# Substitutions in a minibinder against ComK

The target was competence protein ComK from *Staphylococcus massiliensis*: MHVPTHSLLYFTTSYSQDFQFDLYYMQQPQPVQVDMTHVNLLNMLLHKHQKSLKTQKAIAKQILNINKLLPIFVHNDLLLLPLFAKRSPINTYINLCNVVGLSQQSTNETTIHFKGNVQLSVNLPYQLLSKKWKEGLMLYFLSYAID

The starting design was a 94-residue minibinder: MSLEELEEAHEKSQRKFKRIALKGYELYQEIQKLAKERDEDDEDDEDDSSGSGSDDDDIELFDRILEDYFEELMESLQEFLDLREKLEEAKERQ

Predicted starting complex, target first:
């Protein structure tokens, strides 16, 4: 799989029973479908940059002083935020590096706007998602700026 | 813009970015500390009135300050990332 990571917008539980996740890339209307767990997918992405999921979760937890929905810093173009708990029937990770905005649709529905005019509507309150977006960007900034 | 000018602009945006990030982290930590102290002091008393305007005003103020700050942080981050991308493209042409 040779699609550049900087164009990854999000990945989510696949609509197909034959695959576990659909990965959506900028300027590609069809997702790349993979048959691997989200832990294996995350570690595949992290290992390309000599990182591990265990380490990046620990860093996020320590820096942000939070315990749930930990943003994962992978690389300067790949900052993955989980939207739902692990036990959720749907697991969605968004790449915050490609988010340009949020729009509230209703009390419990928010639209995420990505670069390239791609939108994703999720059943999450705007205030929660805005907070998680700011937490993720704080982690990104500090992970890059401390050096 | 020349490569040298682009490198200087990139470095300047990085310093601005780091300065804003560190100030934001201090604010973020203060907000989390205050929220944690409130949770530890408050029993989970289900009779808490939603009409307590004083607590809502404090939360709204902190959220407003943090939101304004993160708007500045996001703008600085976007400027930094844009300049880094341009610098990388310019270096590839050499």
């Amino acid at each position: 799989m040779h699609v550049p990571t900087h164009s990854l917008l999000y990945f989510t539980t696949s609509y197909s029973q034959d695959f576990q996740f659909d990965l959506y890339y900028m300027q590609q209307p069809q997702p790349v479908q993979v048959d691997m767990t989200h832990v294996n997918l995350l570690n595949m992405l992290l290992h390309k940059h000599q990182k591990s999921l265990k380490t990046q979760k620990a860093i996020a937890k320590q820096i942000l002083n939070i315990n749930k929905l930990l943003p994962i810093f992978v690389h300067n173009d790949l900052l993955l935020l989980p939207l739902f708990a692990k036990r959720s029937p749907i697991n969605t990770y968004i790449n915050l590096c490609n988010v340009v905005g949020l729009s509230q649709q209703s009390t419990n529905e928010t639209t995420i706007h990505f670069k390239g005019n791609v939108q994703l509507s999720v059943n999450l309150p705007y205030q929660l998602l805005s907070k998680k977006w700011k937490e993720g960007l704080m982690l990104y900034f500090l992970s890059y700026a401390i050096d | 813009m020349s490569l040298e000018e682009l490198e200087e602009a990139h470095e300047k945006s990085q310093r601005k970015f780091k300065r804003i990030a560190l100030k934001g982290y201090e604010l973020y930590q203060e907000i989390q500390k205050l929220a944690k102290e409130r949770d530890e002091d408050d029993e989970d008393d289900e009779d808490d009135s939603s009409g307590s305007g004083s607590d809502d005003d404090d939360i709204e103020l902190f959220d407003r300050i943090l939101e304004d700050y993160f708007e500045e942080l996001m703008e600085s981050l976007q400027e930094f990332l844009d300049l880094r991308e341009k610098l990388e493209e310019a270096k590839e042409r050499q």

The site was largely helical and hydrophobic, taking in target I63, L64, L137, M138, Y140, F141, L142, Y144 and A145, along with the charged K134 and E135. Two binder helices lay against it. All structures and binding effects described here were computed rather than observed. Each round altered the parent, meaning the best binder design so far.

## Round 1: Y to F at position 25, L to F at position 73

In helix 1, Y25 hydrogen-bonded to the backbone of target I63 and contacted I63, M138 and L142. In helix 2, L73 touched target F141. When both substitutions entered the parent, predicted binding declined. No reliable pose emerged. Losing the tyrosine hydroxyl or crowding position 73 could have been responsible.

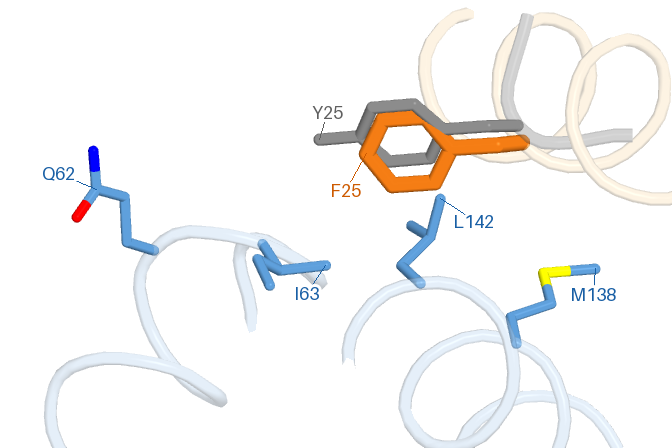
Y to F at position 25 (old side chain gray, new orange), with target Q62, I63, M138 and L142 in blue. Only one of the repeated predictions is pictured each time, with dashes for its possible hydrogen bonds; the text goes by what most predictions agree on, which may be fewer bonds.

## Round 2: F to K at position 70

F70, in helix 2, rested against target K134 and M138. By the model's reckoning, the variant was a weaker binder than the parent. Its placement was uncertain, but lysine probably sacrificed hydrophobic packing and brought like charge near target K134.

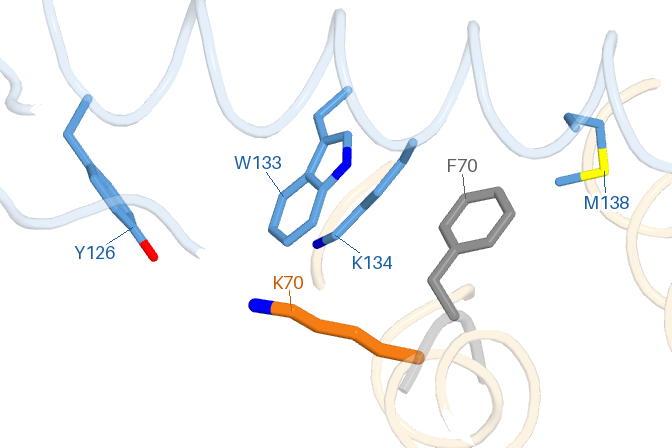
F to K at position 70, with target Y126, W133, K134 and M138.

## Round 3: F to P at position 17, L to N at position 77

F17, in helix 1, touched target F141, while L77, in helix 2, touched target Y140 and F141. The model suggested that the pair left affinity lower than before, without a dependable pose. Proline disrupts helices and asparagine suits aromatic surfaces poorly, so either may have contributed.

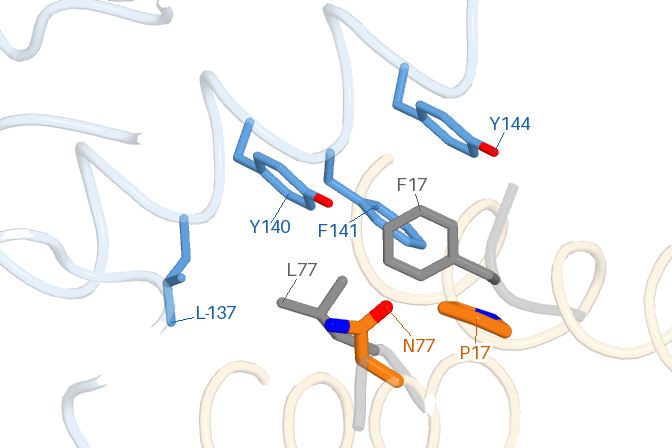
F to P at position 17 and L to N at position 77, overlaid on the parent's pose, with target L137, Y140, F141 and Y144.

## Round 4: F to H at position 17, Q to R at position 29

F17 lay against target F141, whereas Q29, also in helix 1, had no lasting contact. With these substitutions, predicted binding improved, and the variant became the parent.

H17 hydrogen-bonded to the backbone of target F141 and contacted F141 and Y144, while R29 grazed target I63 and N65. The pose shifted: binder D63 reached target K134, binder F70 added target L137 and F141, and binder M74 left target L137. Histidine plausibly helped by combining a flat ring with a hydrogen bond, although neither substitution was tested alone.

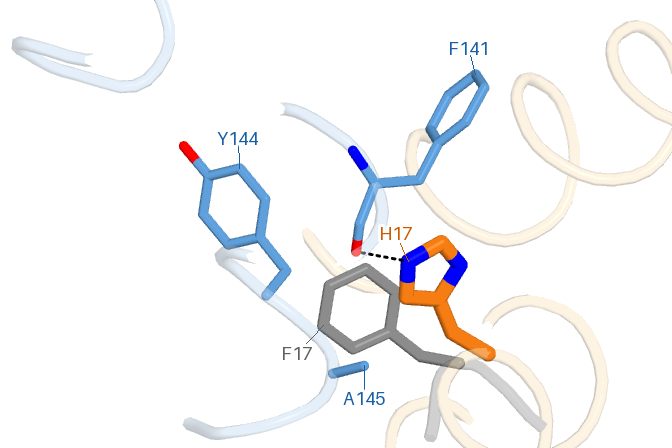
F to H at position 17, the old binder overlaid on the new pose, with target F141, Y144 and A145.

## Round 5: E to A at position 8

E8, in helix 1, made no persistent target contact. The model rated the variant a stronger binder than the parent, and it was carried forward. A8 also stayed off the target, so contacts did not explain the gain; alanine may have stabilized the helix.

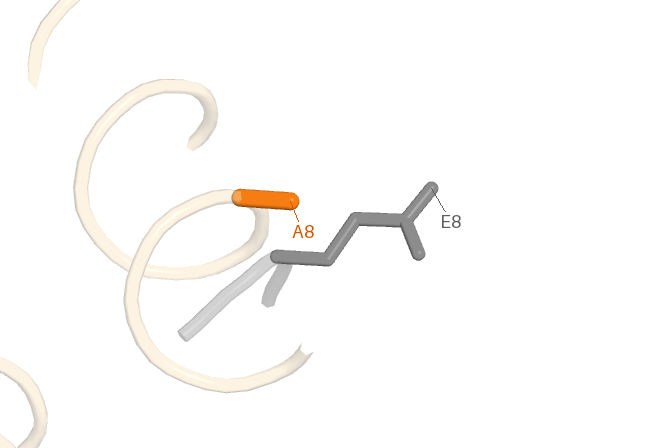
E to A at position 8, with no target residue close enough to draw.

## Round 6: Q to N at position 32, M to L at position 74

Q32, in helix 1, hydrogen-bonded to the backbone of target L64, and M74, in helix 2, now touched target F141. The substitutions left modelled affinity far lower than before, and the binder could not be placed reliably. Asparagine may have been too short for the bond, or branched leucine may have fitted poorly.

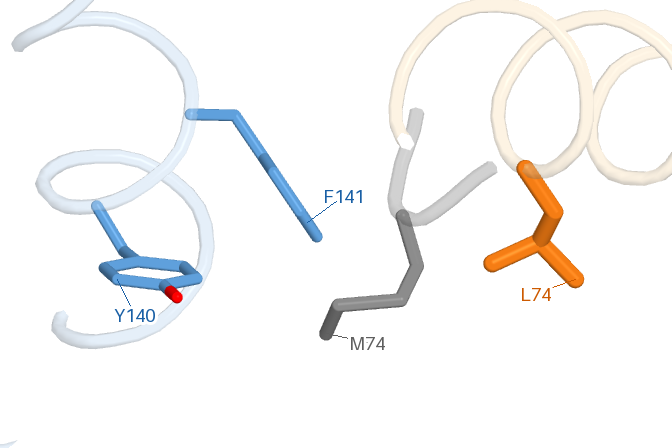
M to L at position 74, overlaid on the parent's pose, with target Y140 and F141.

## Round 7: Y to R at position 25

Y25 still bonded to the backbone of target I63 and nestled among I63, M138 and L142. When arginine replaced it, predicted binding declined sharply, with no trustworthy pose. A flexible, charged side chain was probably a poor replacement for a ring in this hydrophobic patch.

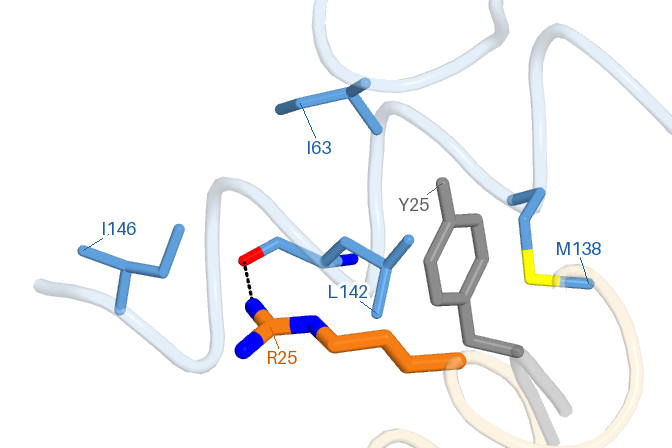
Y to R at position 25, with target I63, M138, L142 and I146.

## Round 8: M to R at position 74

M74 leaned on target F141. By the model's estimate, the arginine variant bound more strongly than the parent, which it replaced. R74 kept the same partner. Its unbranched chain may have preserved packing while its charge interacted favorably with the aromatic ring.

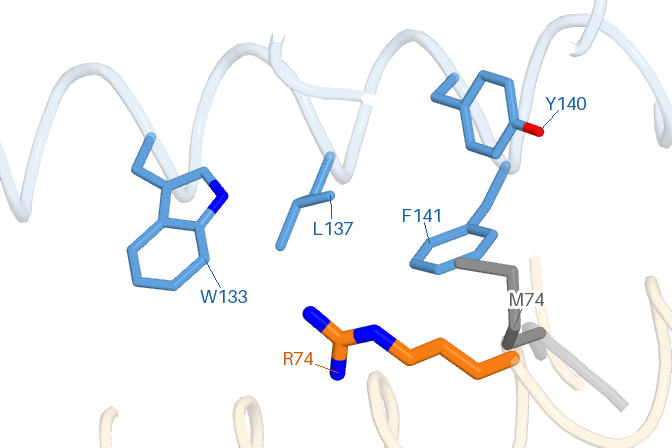
M to R at position 74, with target W133, L137, Y140 and F141.

## Round 9: Q to G at position 14, Y to F at position 28

In helix 1, Q14 had no stable target contact. Y28 touched target L64, E135 and M138, having lost its initial hydrogen bond to the L64 backbone. The model put affinity far lower than before and gave no dependable pose. Glycine may have loosened the helix, but this round could not separate the substitutions.

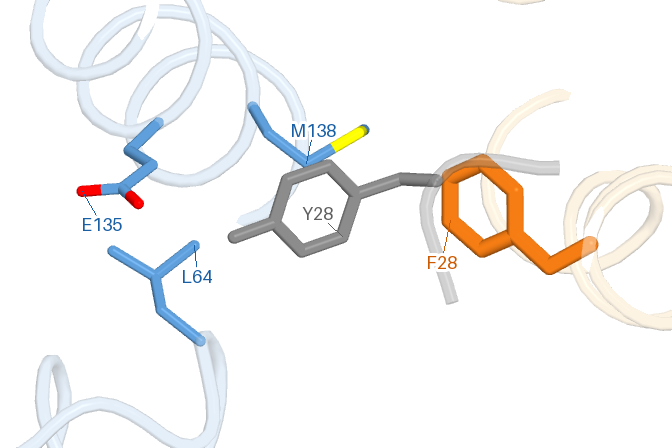
Y to F at position 28, overlaid on the parent's pose, with target L64, E135 and M138.

## Round 10: L to V at position 27, Y to F at position 28

L27, in helix 1, lacked a steady partner, while Y28 contacted target L64, E135 and M138. When this pair was introduced, computed binding improved, and both substitutions were kept.

V27 remained off the target and F28 retained the same partners, so contacts did not account for the gain. The hydroxyl at position 28 appeared dispensable, making glycine the likelier cause of the decline in round 9.

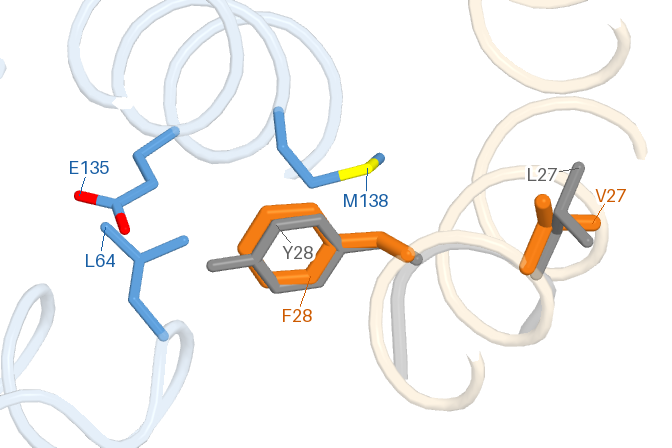
L to V at position 27 and Y to F at position 28, with target L64, E135 and M138.

## Round 11: E to D at position 67

E67, in helix 2, lay along target K134 and formed a salt bridge with it. The model judged the variant about as good a binder as the parent, which was retained. D67 lost the packing but kept the bridge, suggesting that charge mattered more than length.

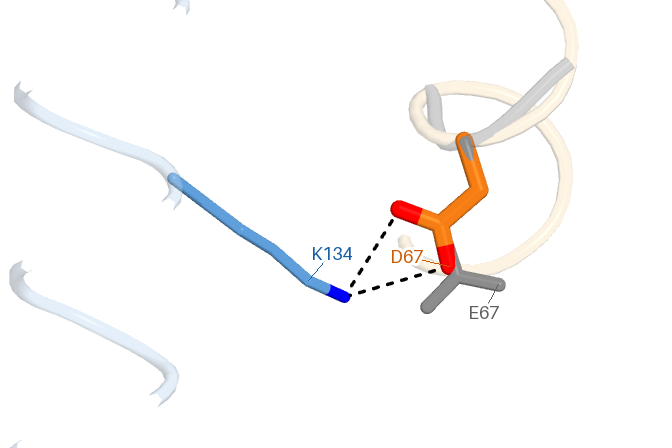
E to D at position 67, with target K134.

## Round 12: F to Q at position 70, L to M at position 81

F70 covered target K134, L137, M138 and F141, and L81, also in helix 2, touched target Y144. The substitutions left predicted affinity lower than before.

Q70 hydrogen-bonded to the backbone of target K134 but lost M138. M81 added target N76, and binder L66 reached target K134. These additions perhaps failed to repay the loss of the aromatic ring, though methionine could have shared the blame.

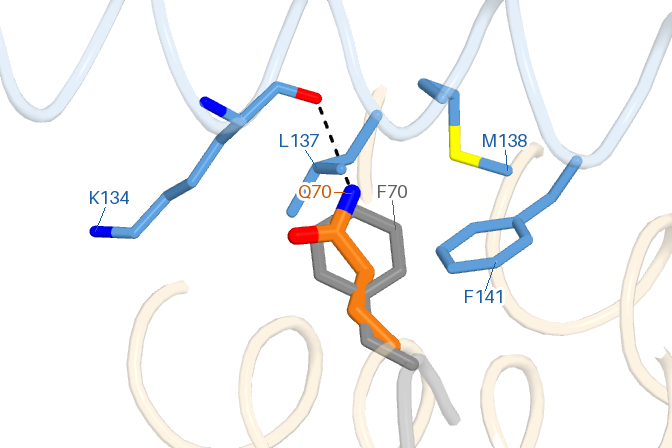
F to Q at position 70, with target K134, L137, M138 and F141.

## Round 13: A to D at position 35

A35, in helix 1, had no regular target contact. With aspartate introduced, modelled binding held roughly steady, and the parent stayed. D35 only brushed target K131, probably too lightly for their opposite charges to matter.

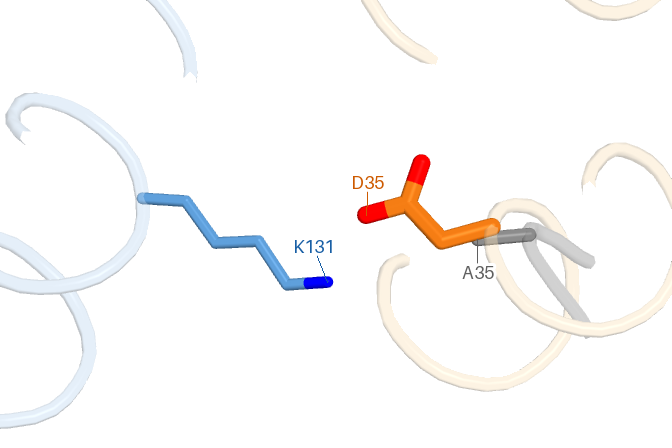
A to D at position 35, with target K131.

## Round 14: F to S at position 70, L to N at position 77

F70 contacted target K134, L137, M138 and F141, while L77 met target Y140, F141 and Y144. By the model's reckoning, the variant was a far weaker binder than the parent. Its pose was unresolved, but two small polar residues probably stripped helix 2 of much of its hydrophobic face.

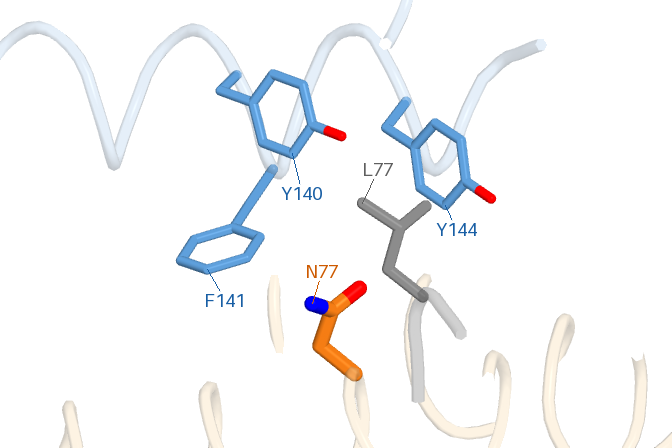
L to N at position 77, with target Y140, F141 and Y144.

## Round 15: F to Y at position 80

F80, in helix 2, rested on target Y144. The model suggested that tyrosine left affinity about where it was, and it was not adopted. Y80 merely skimmed target Y144, implying that close packing here contributed little.

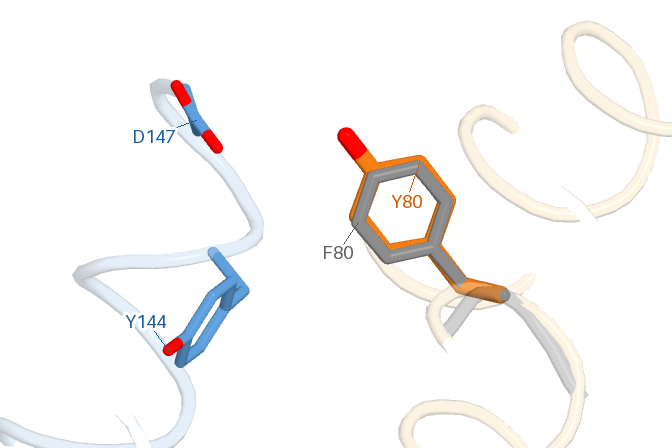
F to Y at position 80, with target Y144 and D147.

## Round 16: E to N at position 60

E60, in helix 2, had no sustained target contact. When asparagine replaced it, predicted binding was essentially unchanged, and the parent stood. N60 likewise found no partner, consistent with a position outside the interface.

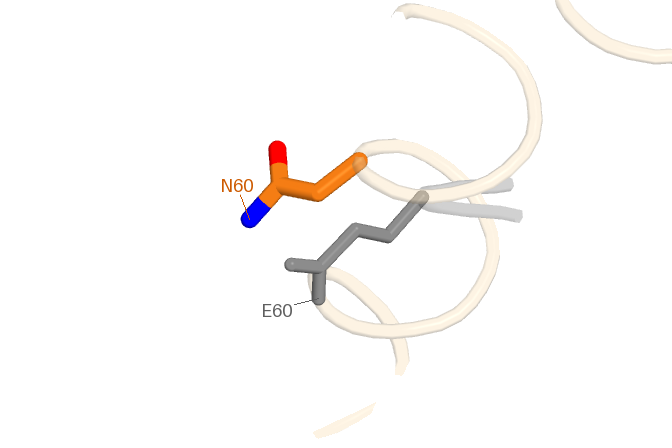
E to N at position 60, with no target residue close enough to draw.

## The final design and the target's preferences

The best design, predicted to bind far better than the start, came from round 10 and carried A8, H17, V27, F28, R29 and R74: MSLEELEAAHEKSQRKHKRIALKGYEVFREIQKLAKERDEDDEDDEDDSSGSGSDDDDIELFDRILEDYFEELRESLQEFLDLREKLEEAKERQ

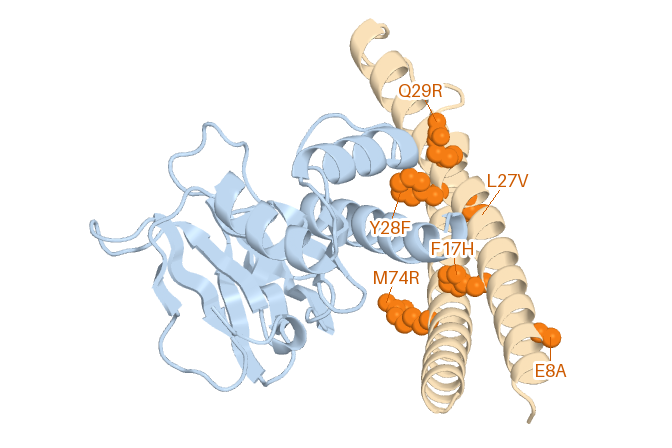
The final complex, with the target pale blue, the binder pale orange and side chains differing from the start as orange spheres.

On binder helix 1, the predictions favored rings against the hydrophobic surface, supported by hydrogen bonds to the target backbone. H17, Y25 and Q32 bonded to target F141, I63 and L64, respectively, while F28 covered target L64 and M138 without needing a hydroxyl.

On helix 2, they favored an aromatic F70 and a hydrophobic L77, with R74 beside target F141. Binder L73, F80 and L81 extended the nonpolar face. Acidic D63 and E67 paired with target K134, and either acid served at position 67. Away from the interface, alanine was preferred to glutamate at position 8.

The predictions disfavored arginine at binder position 25 and polar or charged residues at 70. Paired substitutions also argued, less conclusively, against proline or glycine within helix 1, asparagine at 32 or 77, and removing the Y25 hydroxyl.